The target is an XRE family transcriptional regulator from Bacillota, possibly just one domain of it. Its site is a patch of helices and connecting loops, with several basic side chains alongside a few nonpolar and polar ones. All structures and outcomes here are model predictions, and none comes from an experiment.

Target sequence: MTKETIAEKLLKLRSKKPRYEVAKEVGISLSALQMYENGQRIPRDDIKVRIANYYKVSVEAIFFDTKPHESCGSNEERRKTS

Starting minibinder, 81 residues: QFHMSLSAISKKELKRMFKREIKKNGSSIESTKNVMRRILRMFVKSGNESEKAKVLDIGSDALLDLSYSDNTIIKILEMAA

The predicted pose of the binder on its target:
Amino acid sequence: MTKETIAEKLLKLRSKKPRYEVAKEVGISLSALQMYENGQRIPRDDIKVRIANYYKVSVEAIFFDTKPHESCGSNEERRKTS
Amino acid sequence: QFHMSLSAISKKELKRMFKREIKKNGSSIESTKNVMRRILRMFVKSGNESEKAKVLDIGSDALLDLSYSDNTIIKILEMAA
Repeated sequence: MTKETIAEKLLKLRSKKPRYEVAKEVGISLSALQMYENGQRIPRDDIKVRIANYYKVSVEAIFFDTKPHESCGSNEERRKTS
Repeated sequence: QFHMSLSAISKKELKRMFKREIKKNGSSIESTKNVMRRILRMFVKSGNESEKAKVLDIGSDALLDLSYSDNTIIKILEMAA
């Protein structure tokens, strides 16, 4: 997933909330959230979890392709059985 | 009643207005809060959370440009909002 796609998802999730409010609630700096939302940086894994928990969505919904081709090995536990 | 349409001003123009007003009135937390409140009243209709968020975001961008710390910006915006 590209930094631009992640940024678009973050902006849609934030919607009508001010950026400073989300930065405070997630516990990240305002400038860091701006960089994530501008597609300039991808957060570290611990920050990904905090953002996803704040918005009440999965980490995959924001930071990974949520619907890869079913035959792609995007999840090791998802075994082909037949 | 003195209300201006947010759609009639670009983000760049509004950010420039914030910077100008803050420089005119001084950089203290109290005076900057008052600038924020004045611009919010000018552009945000009562109950319009979308307009409020846009103005607060542009205000925070202006304060970042003026080298305010993240903690100071959050404090000012919480007081003004």

On binder helix 3, Ser50, Ala53 and Leu56 lie along the target's Lys16–Pro18 loop, while Asp57 and Asp61 form salt bridges with target Arg14 and Arg19, respectively. On binder helix 4, Asp70 and Ile73 meet target Leu30, and Ile74, Leu77 and Glu78 gather around target Tyr20. Every mutation below is in the binder, and every contact partner, from Arg14 to Gln34, belongs to the target.

The first mutant combines Glu49Lys and Leu77Met. Glu49, on helix 3, only grazes Lys16, and Leu77 rests against Tyr20. After these mutations, the binder is predicted to bind tighter, and this becomes the working design. Lys49 still only grazes Lys16, and Met77 stays on Tyr20. Flexible methionine may fit the ring better, but the contacts do not explain the gain or show which mutation supplies it.

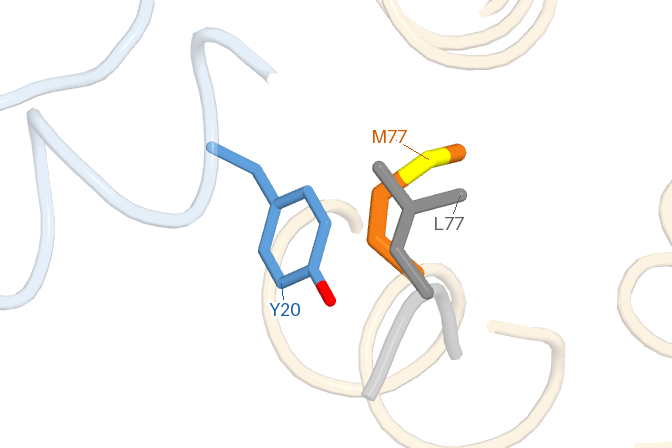
Leu77Met beside target Tyr20, with the old side chain gray, the new one orange and the target blue. Here and below, any dashes link polar atoms that lie close in one sampled model; the text counts only contacts that most of the models share.

Next come Leu64Ser and Glu78Met. Leu64, on helix 3, touches Ser31, and Glu78 forms a salt bridge with Lys24. The pair leaves a weaker predicted binder and is dropped. Ser64 has no lasting contact, and Met78 lies against Tyr20 and Lys24 without pairing charges. These losses may outweigh the new Ser60 hydrogen bond to Arg19 and the new Ile74 contact with Leu30.

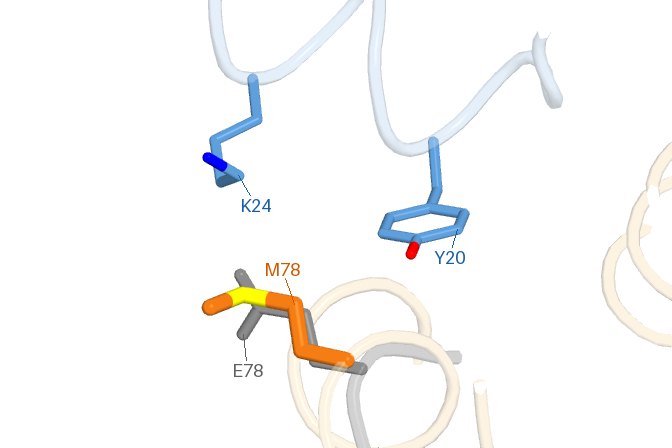
Glu78Met with target Tyr20 and Lys24.

Glu78Arg changes the salt-bridge partner of Lys24 on its own. In silico, it should lower affinity for the target, so Glu78 stays. Arg78 reaches Tyr20 but puts a positive charge near Lys24, probably turning attraction into repulsion.

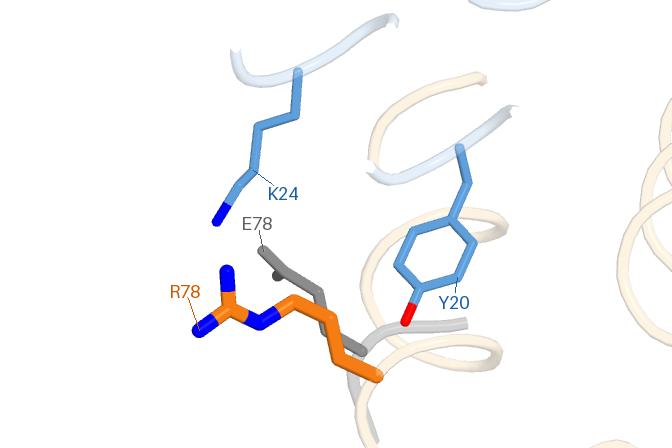
Glu78Arg with target Tyr20 and Lys24.

Asp70Pro comes with Glu78Gln. Asp70 hydrogen-bonds to Ser29 and sits against it and Leu30, while Glu78 pairs with Lys24. Were the binder to take on both, the predicted result would be a large loss of binding, so neither is kept. No reliable bound arrangement emerges. Proline lacks the aspartate's hydrogen-bonding group and glutamine has no charge, so helix 4 may lose two polar anchors at once.

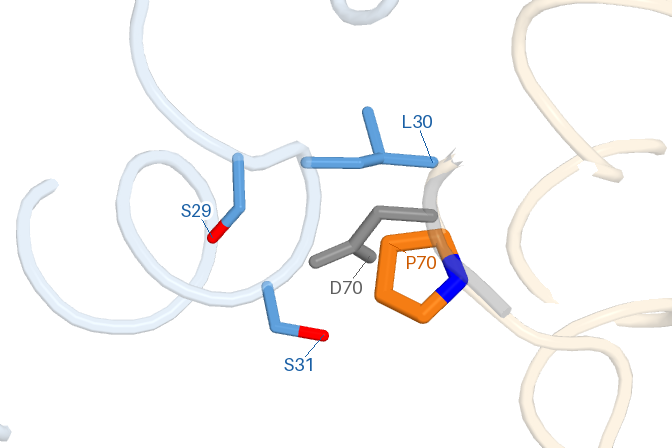
Asp70Pro with target Ser29, Leu30 and Ser31.

Ser50Asn and Ser60Thr both fall on helix 3. Ser50 touches Lys16, while Ser60 just brushes Arg19 and Leu30. After the two mutations, the modelled binder likely binds tighter, and both enter the working design. Asn50 stays on Lys16, and Thr60 settles against Leu30. Leu64 also gains contact with Leu30, and Ile74 with Tyr20. Threonine's extra methyl may fill a small gap, though its effect is not separated from that of Asn50.

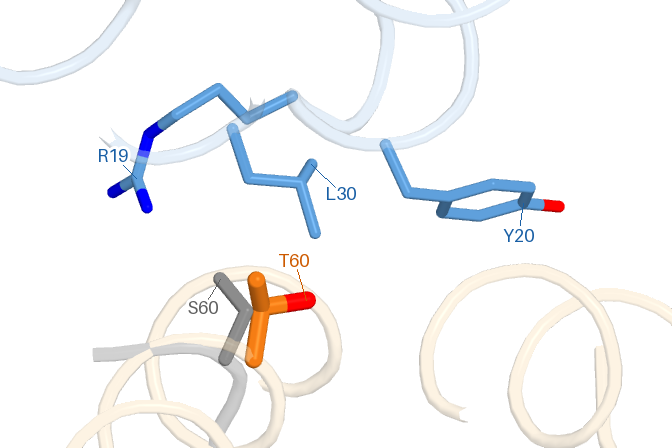
Ser60Thr with target Arg19, Tyr20 and Leu30.

Ala53Asp and Ile74Glu introduce two acids. Ala53 lies against Lys16 and Pro18, and Ile74 against Tyr20 and Lys24. The mutations leave a much weaker predicted binder and are discarded. The mutant cannot be placed on the target with confidence. Despite the nearby lysines, these may be close-packed positions where a carboxylate pays too much for shedding water.

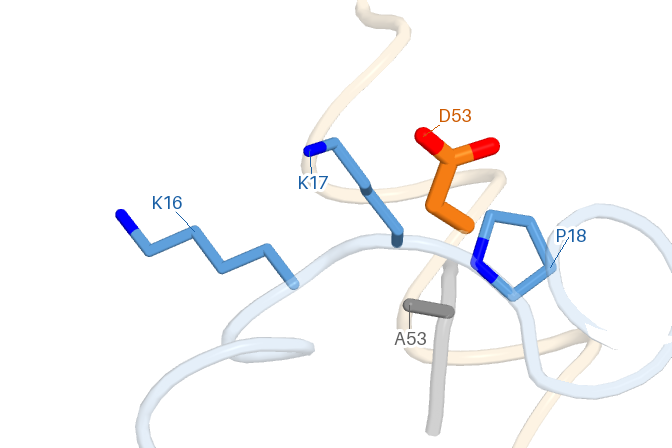
Ala53Asp with target Lys16, Lys17 and Pro18.

Asp70Glu lengthens one side chain and Ile74Val shortens another. Asp70 touches Ser29 and Leu30 and hydrogen-bonds to the Leu30 backbone, while Ile74 spans Tyr20 and Lys24. In silico, the pair should lower affinity, and the working design stands. Glu70 keeps its contacts and adds hydrogen bonds to Ser31, and Ala53 picks up Lys17. However, Val74 no longer reaches Lys24, and Leu64 leaves Leu30. The added hydrogen bonds apparently do not repay the lost packing.

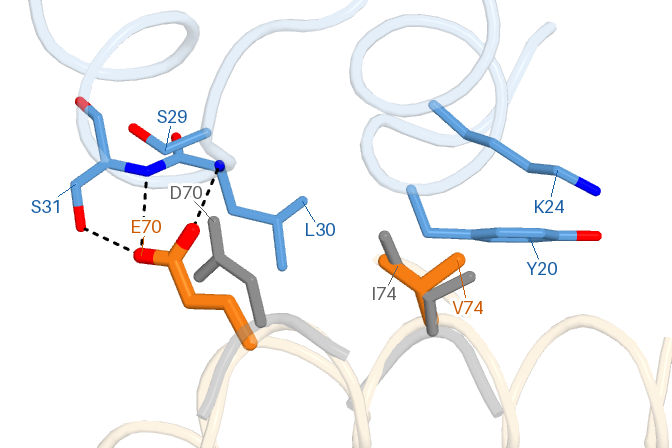
Asp70Glu and Ile74Val with target Tyr20, Lys24, Ser29, Leu30 and Ser31.

Asp61Ser replaces an acid that forms a salt bridge with Arg19 and a hydrogen bond with Gln34. Were the binder to take it on, the expected result would be improved binding, so it joins the working design. Ser61 keeps the bond to Gln34 and gives up the salt bridge. Perhaps that bridge returns less than it costs to desolvate the aspartate, and a small neutral group serves Gln34 more cheaply.

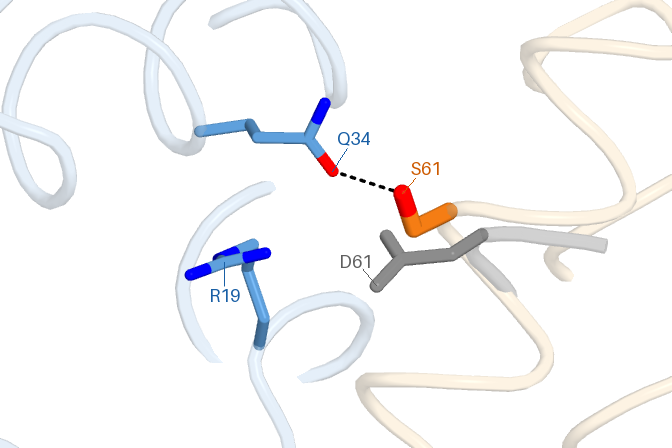
Asp61Ser with target Arg19 and Gln34.

The next mutant carries Asp57Ile and Met77Pro. Asp57 pairs with Arg14 and hydrogen-bonds to the Arg19 backbone, and Met77 lies on Tyr20. After these mutations, the binder is predicted to bind far more loosely, and both are dropped. No dependable complex is found. Isoleucine can make neither polar interaction, and proline tends to break helices, so either could be responsible.

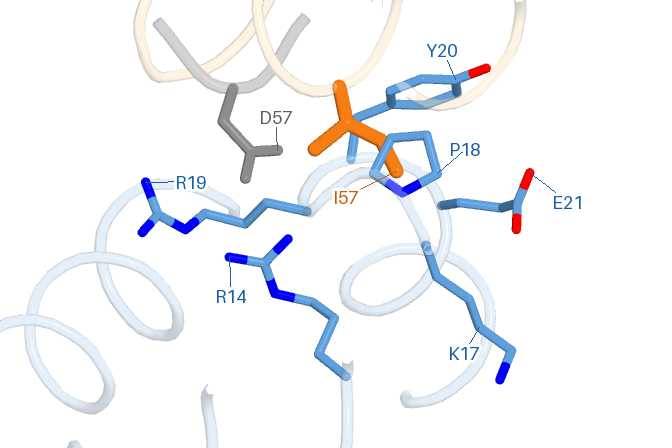
Asp57Ile laid onto the earlier design's pose, with target Arg14, Arg19 and their neighbours.

Leu56Phe and Leu64Gln replace two leucines on helix 3. Leu56 rests on Pro18, and Leu64 on Leu30 and Ser31. They leave a far weaker computed binder and are not carried forward. Phe56 touches both Pro18 and Tyr20, while Gln64 trades its packing for a hydrogen bond to Gln34. Ser61 loses its own bond to Gln34 and Asp70 leaves Ser29, although Ala53, Ile74 and Glu78 gain contacts. Glutamine may be displacing Ser61 while uncovering Leu30, or the ring at 56 may crowd the interface.

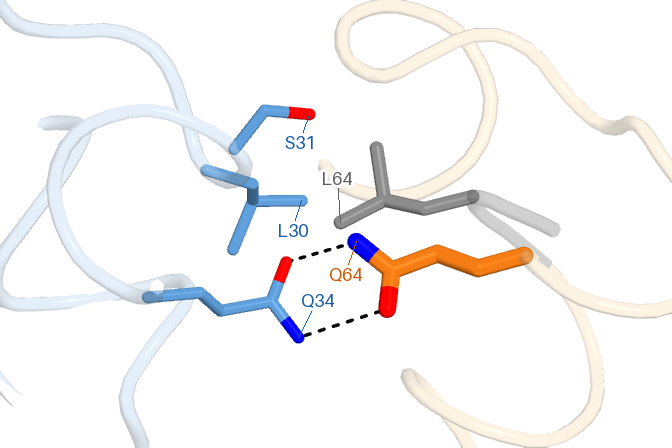
Leu64Gln with target Leu30, Ser31 and Gln34.

Thr60Phe and Met77Phe put rings where threonine meets Leu30 and methionine meets Tyr20. In silico, they should lower affinity sharply, so the working design is unchanged. The binder finds no convincing position on the target. One or both rings may be too bulky to let the helices sit close.

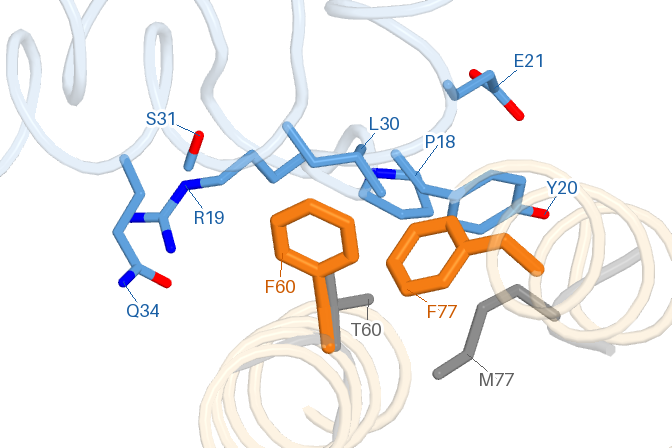
Thr60Phe and Met77Phe laid onto the earlier design's pose, with target residues including Tyr20 and Leu30.

Ile76Thr and Met77Ala alter neighbours on helix 4. Ile76 has no persistent target contact, and Met77 touches Tyr20. Were the binder to adopt them, the predicted result would be a loss of binding, so they are set aside. Thr76 likewise makes no lasting contact, Ala77 still meets Tyr20, and Lys49 loses the packing it has against Lys16 in the working design. Alanine probably covers less of the ring, and threonine may also weaken the helix.

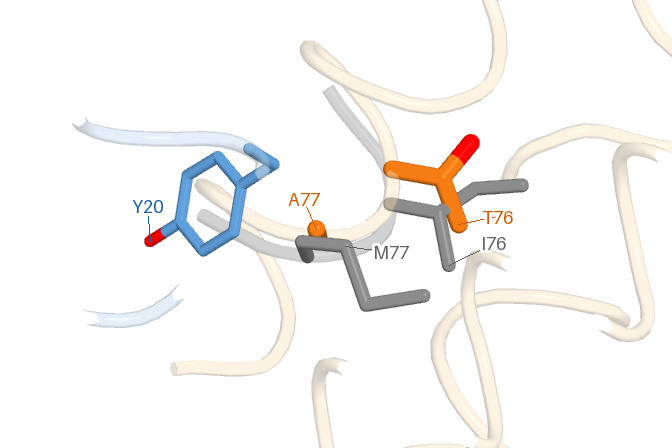
Met77Ala and Ile76Thr with target Tyr20.

Ala81Lys changes the binder's C-terminal loop residue, which only skims Tyr20. After this mutation, the binder is expected to bind about as before, and Ala81 stays. Lys81 also only skims the ring, suggesting that this position is too peripheral to matter much.

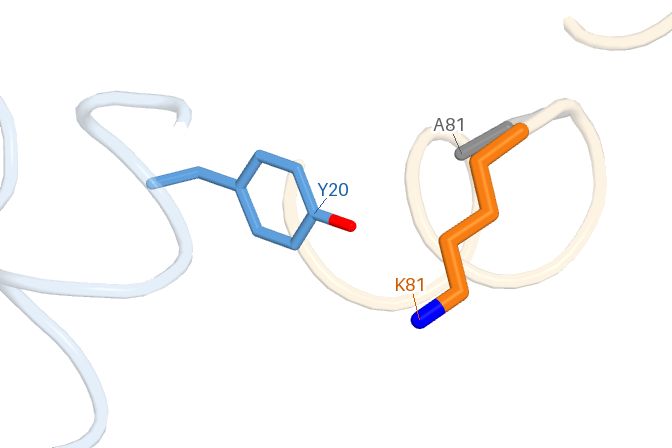
Ala81Lys with target Tyr20.

Lys49Arg is paired with Leu56His. Lys49 lies against Lys16, and Leu56 against Pro18. The pair leaves a much weaker predicted binder and is dropped. Arg49 keeps Lys16, and His56 touches Tyr20 as well as Pro18, so the contacts alone do not explain the loss. Leucine may suit this spot better than a flat ring, although neither histidine nor phenylalanine is tested alone.

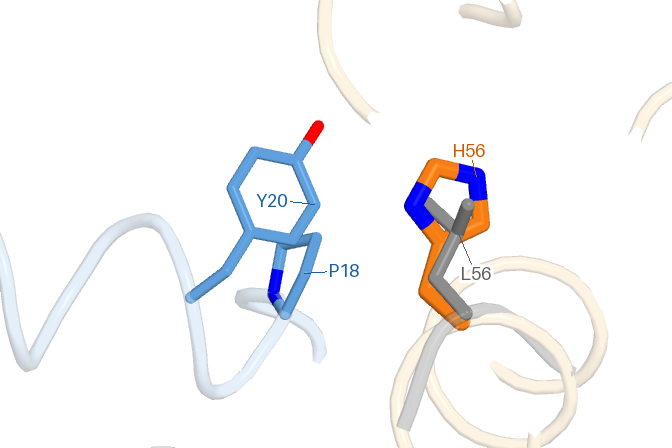
Leu56His with target Pro18 and Tyr20.

Ala53Gln and Ile73Met change one residue on each interface helix. Ala53 touches Lys16, and Ile73 touches Leu30. In silico, the mutations should greatly lower affinity, and neither is kept. The bound arrangement is uncertain. Glutamine may not fit beside the target loop, or methionine may support Leu30 less well than branched isoleucine does.

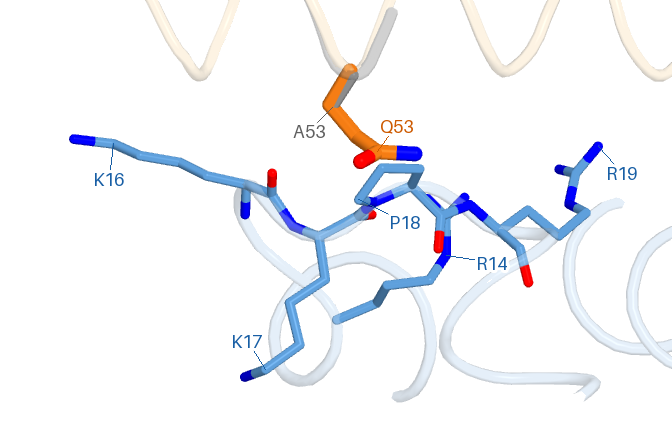
Ala53Gln laid onto the earlier design's pose, with target Arg14 and Lys16 through Arg19.

Ala53Phe and Leu64Ala add bulk at one point of helix 3 and remove it at another. Ala53 meets Lys16, and Leu64 covers Leu30 and Ser31. Were the binder to take on both, the computed result would be a large loss of binding, so the working design stands. No trustworthy complex emerges. Crowding at the loop and lost cover over Leu30 are both plausible causes.

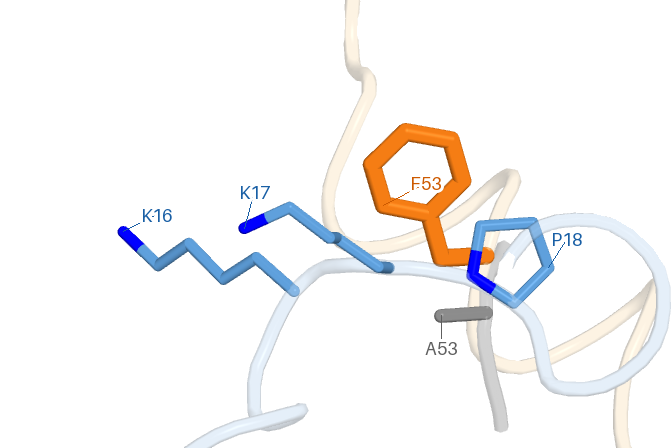
Ala53Phe with target Lys16, Lys17 and Pro18.

The best design overall carries Glu49Lys, Ser50Asn, Ser60Thr, Asp61Ser and Leu77Met. It is predicted to bind far better than the start, with a confidently modelled interface.

Final sequence: QFHMSLSAISKKELKRMFKREIKKNGSSIESTKNVMRRILRMFVKSGNKNEKAKVLDIGTSALLDLSYSDNTIIKIMEMAA

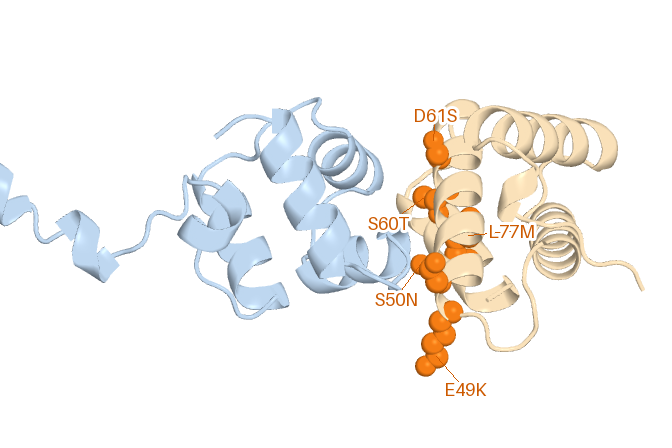
The final complex, with the target pale blue, the binder pale orange and the side chains that differ from the start as orange spheres.

The predictions favor a binder that covers target Pro18, Tyr20 and Leu30 with medium-sized, mostly nonpolar side chains. Binder Leu56 serves Pro18, Ile74 and Met77 serve Tyr20, and Thr60, Leu64 and Ile73 surround Leu30. A small alanine at 53 appears to suit the loop at target Lys16, which binder Lys49 also touches. Acids are favored at specific binder positions: Asp57 for target Arg14 and the Arg19 backbone, Asp70 for the Leu30 backbone, and Glu78 for Lys24. At 61, a neutral serine bonded to target Gln34 is preferred to a salt-bridging aspartate, so a basic site does not reward every acid.

The predictions argue directly against a positive charge at binder position 78. Paired mutations give less certain warnings against larger residues at 53, rings at 56, 60 or 77, prolines in helix 4, and smaller or more polar residues at 64, 74 or 77. Across these mutants, extra contacts are no guarantee of better predicted binding, especially when they come at the cost of close nonpolar packing.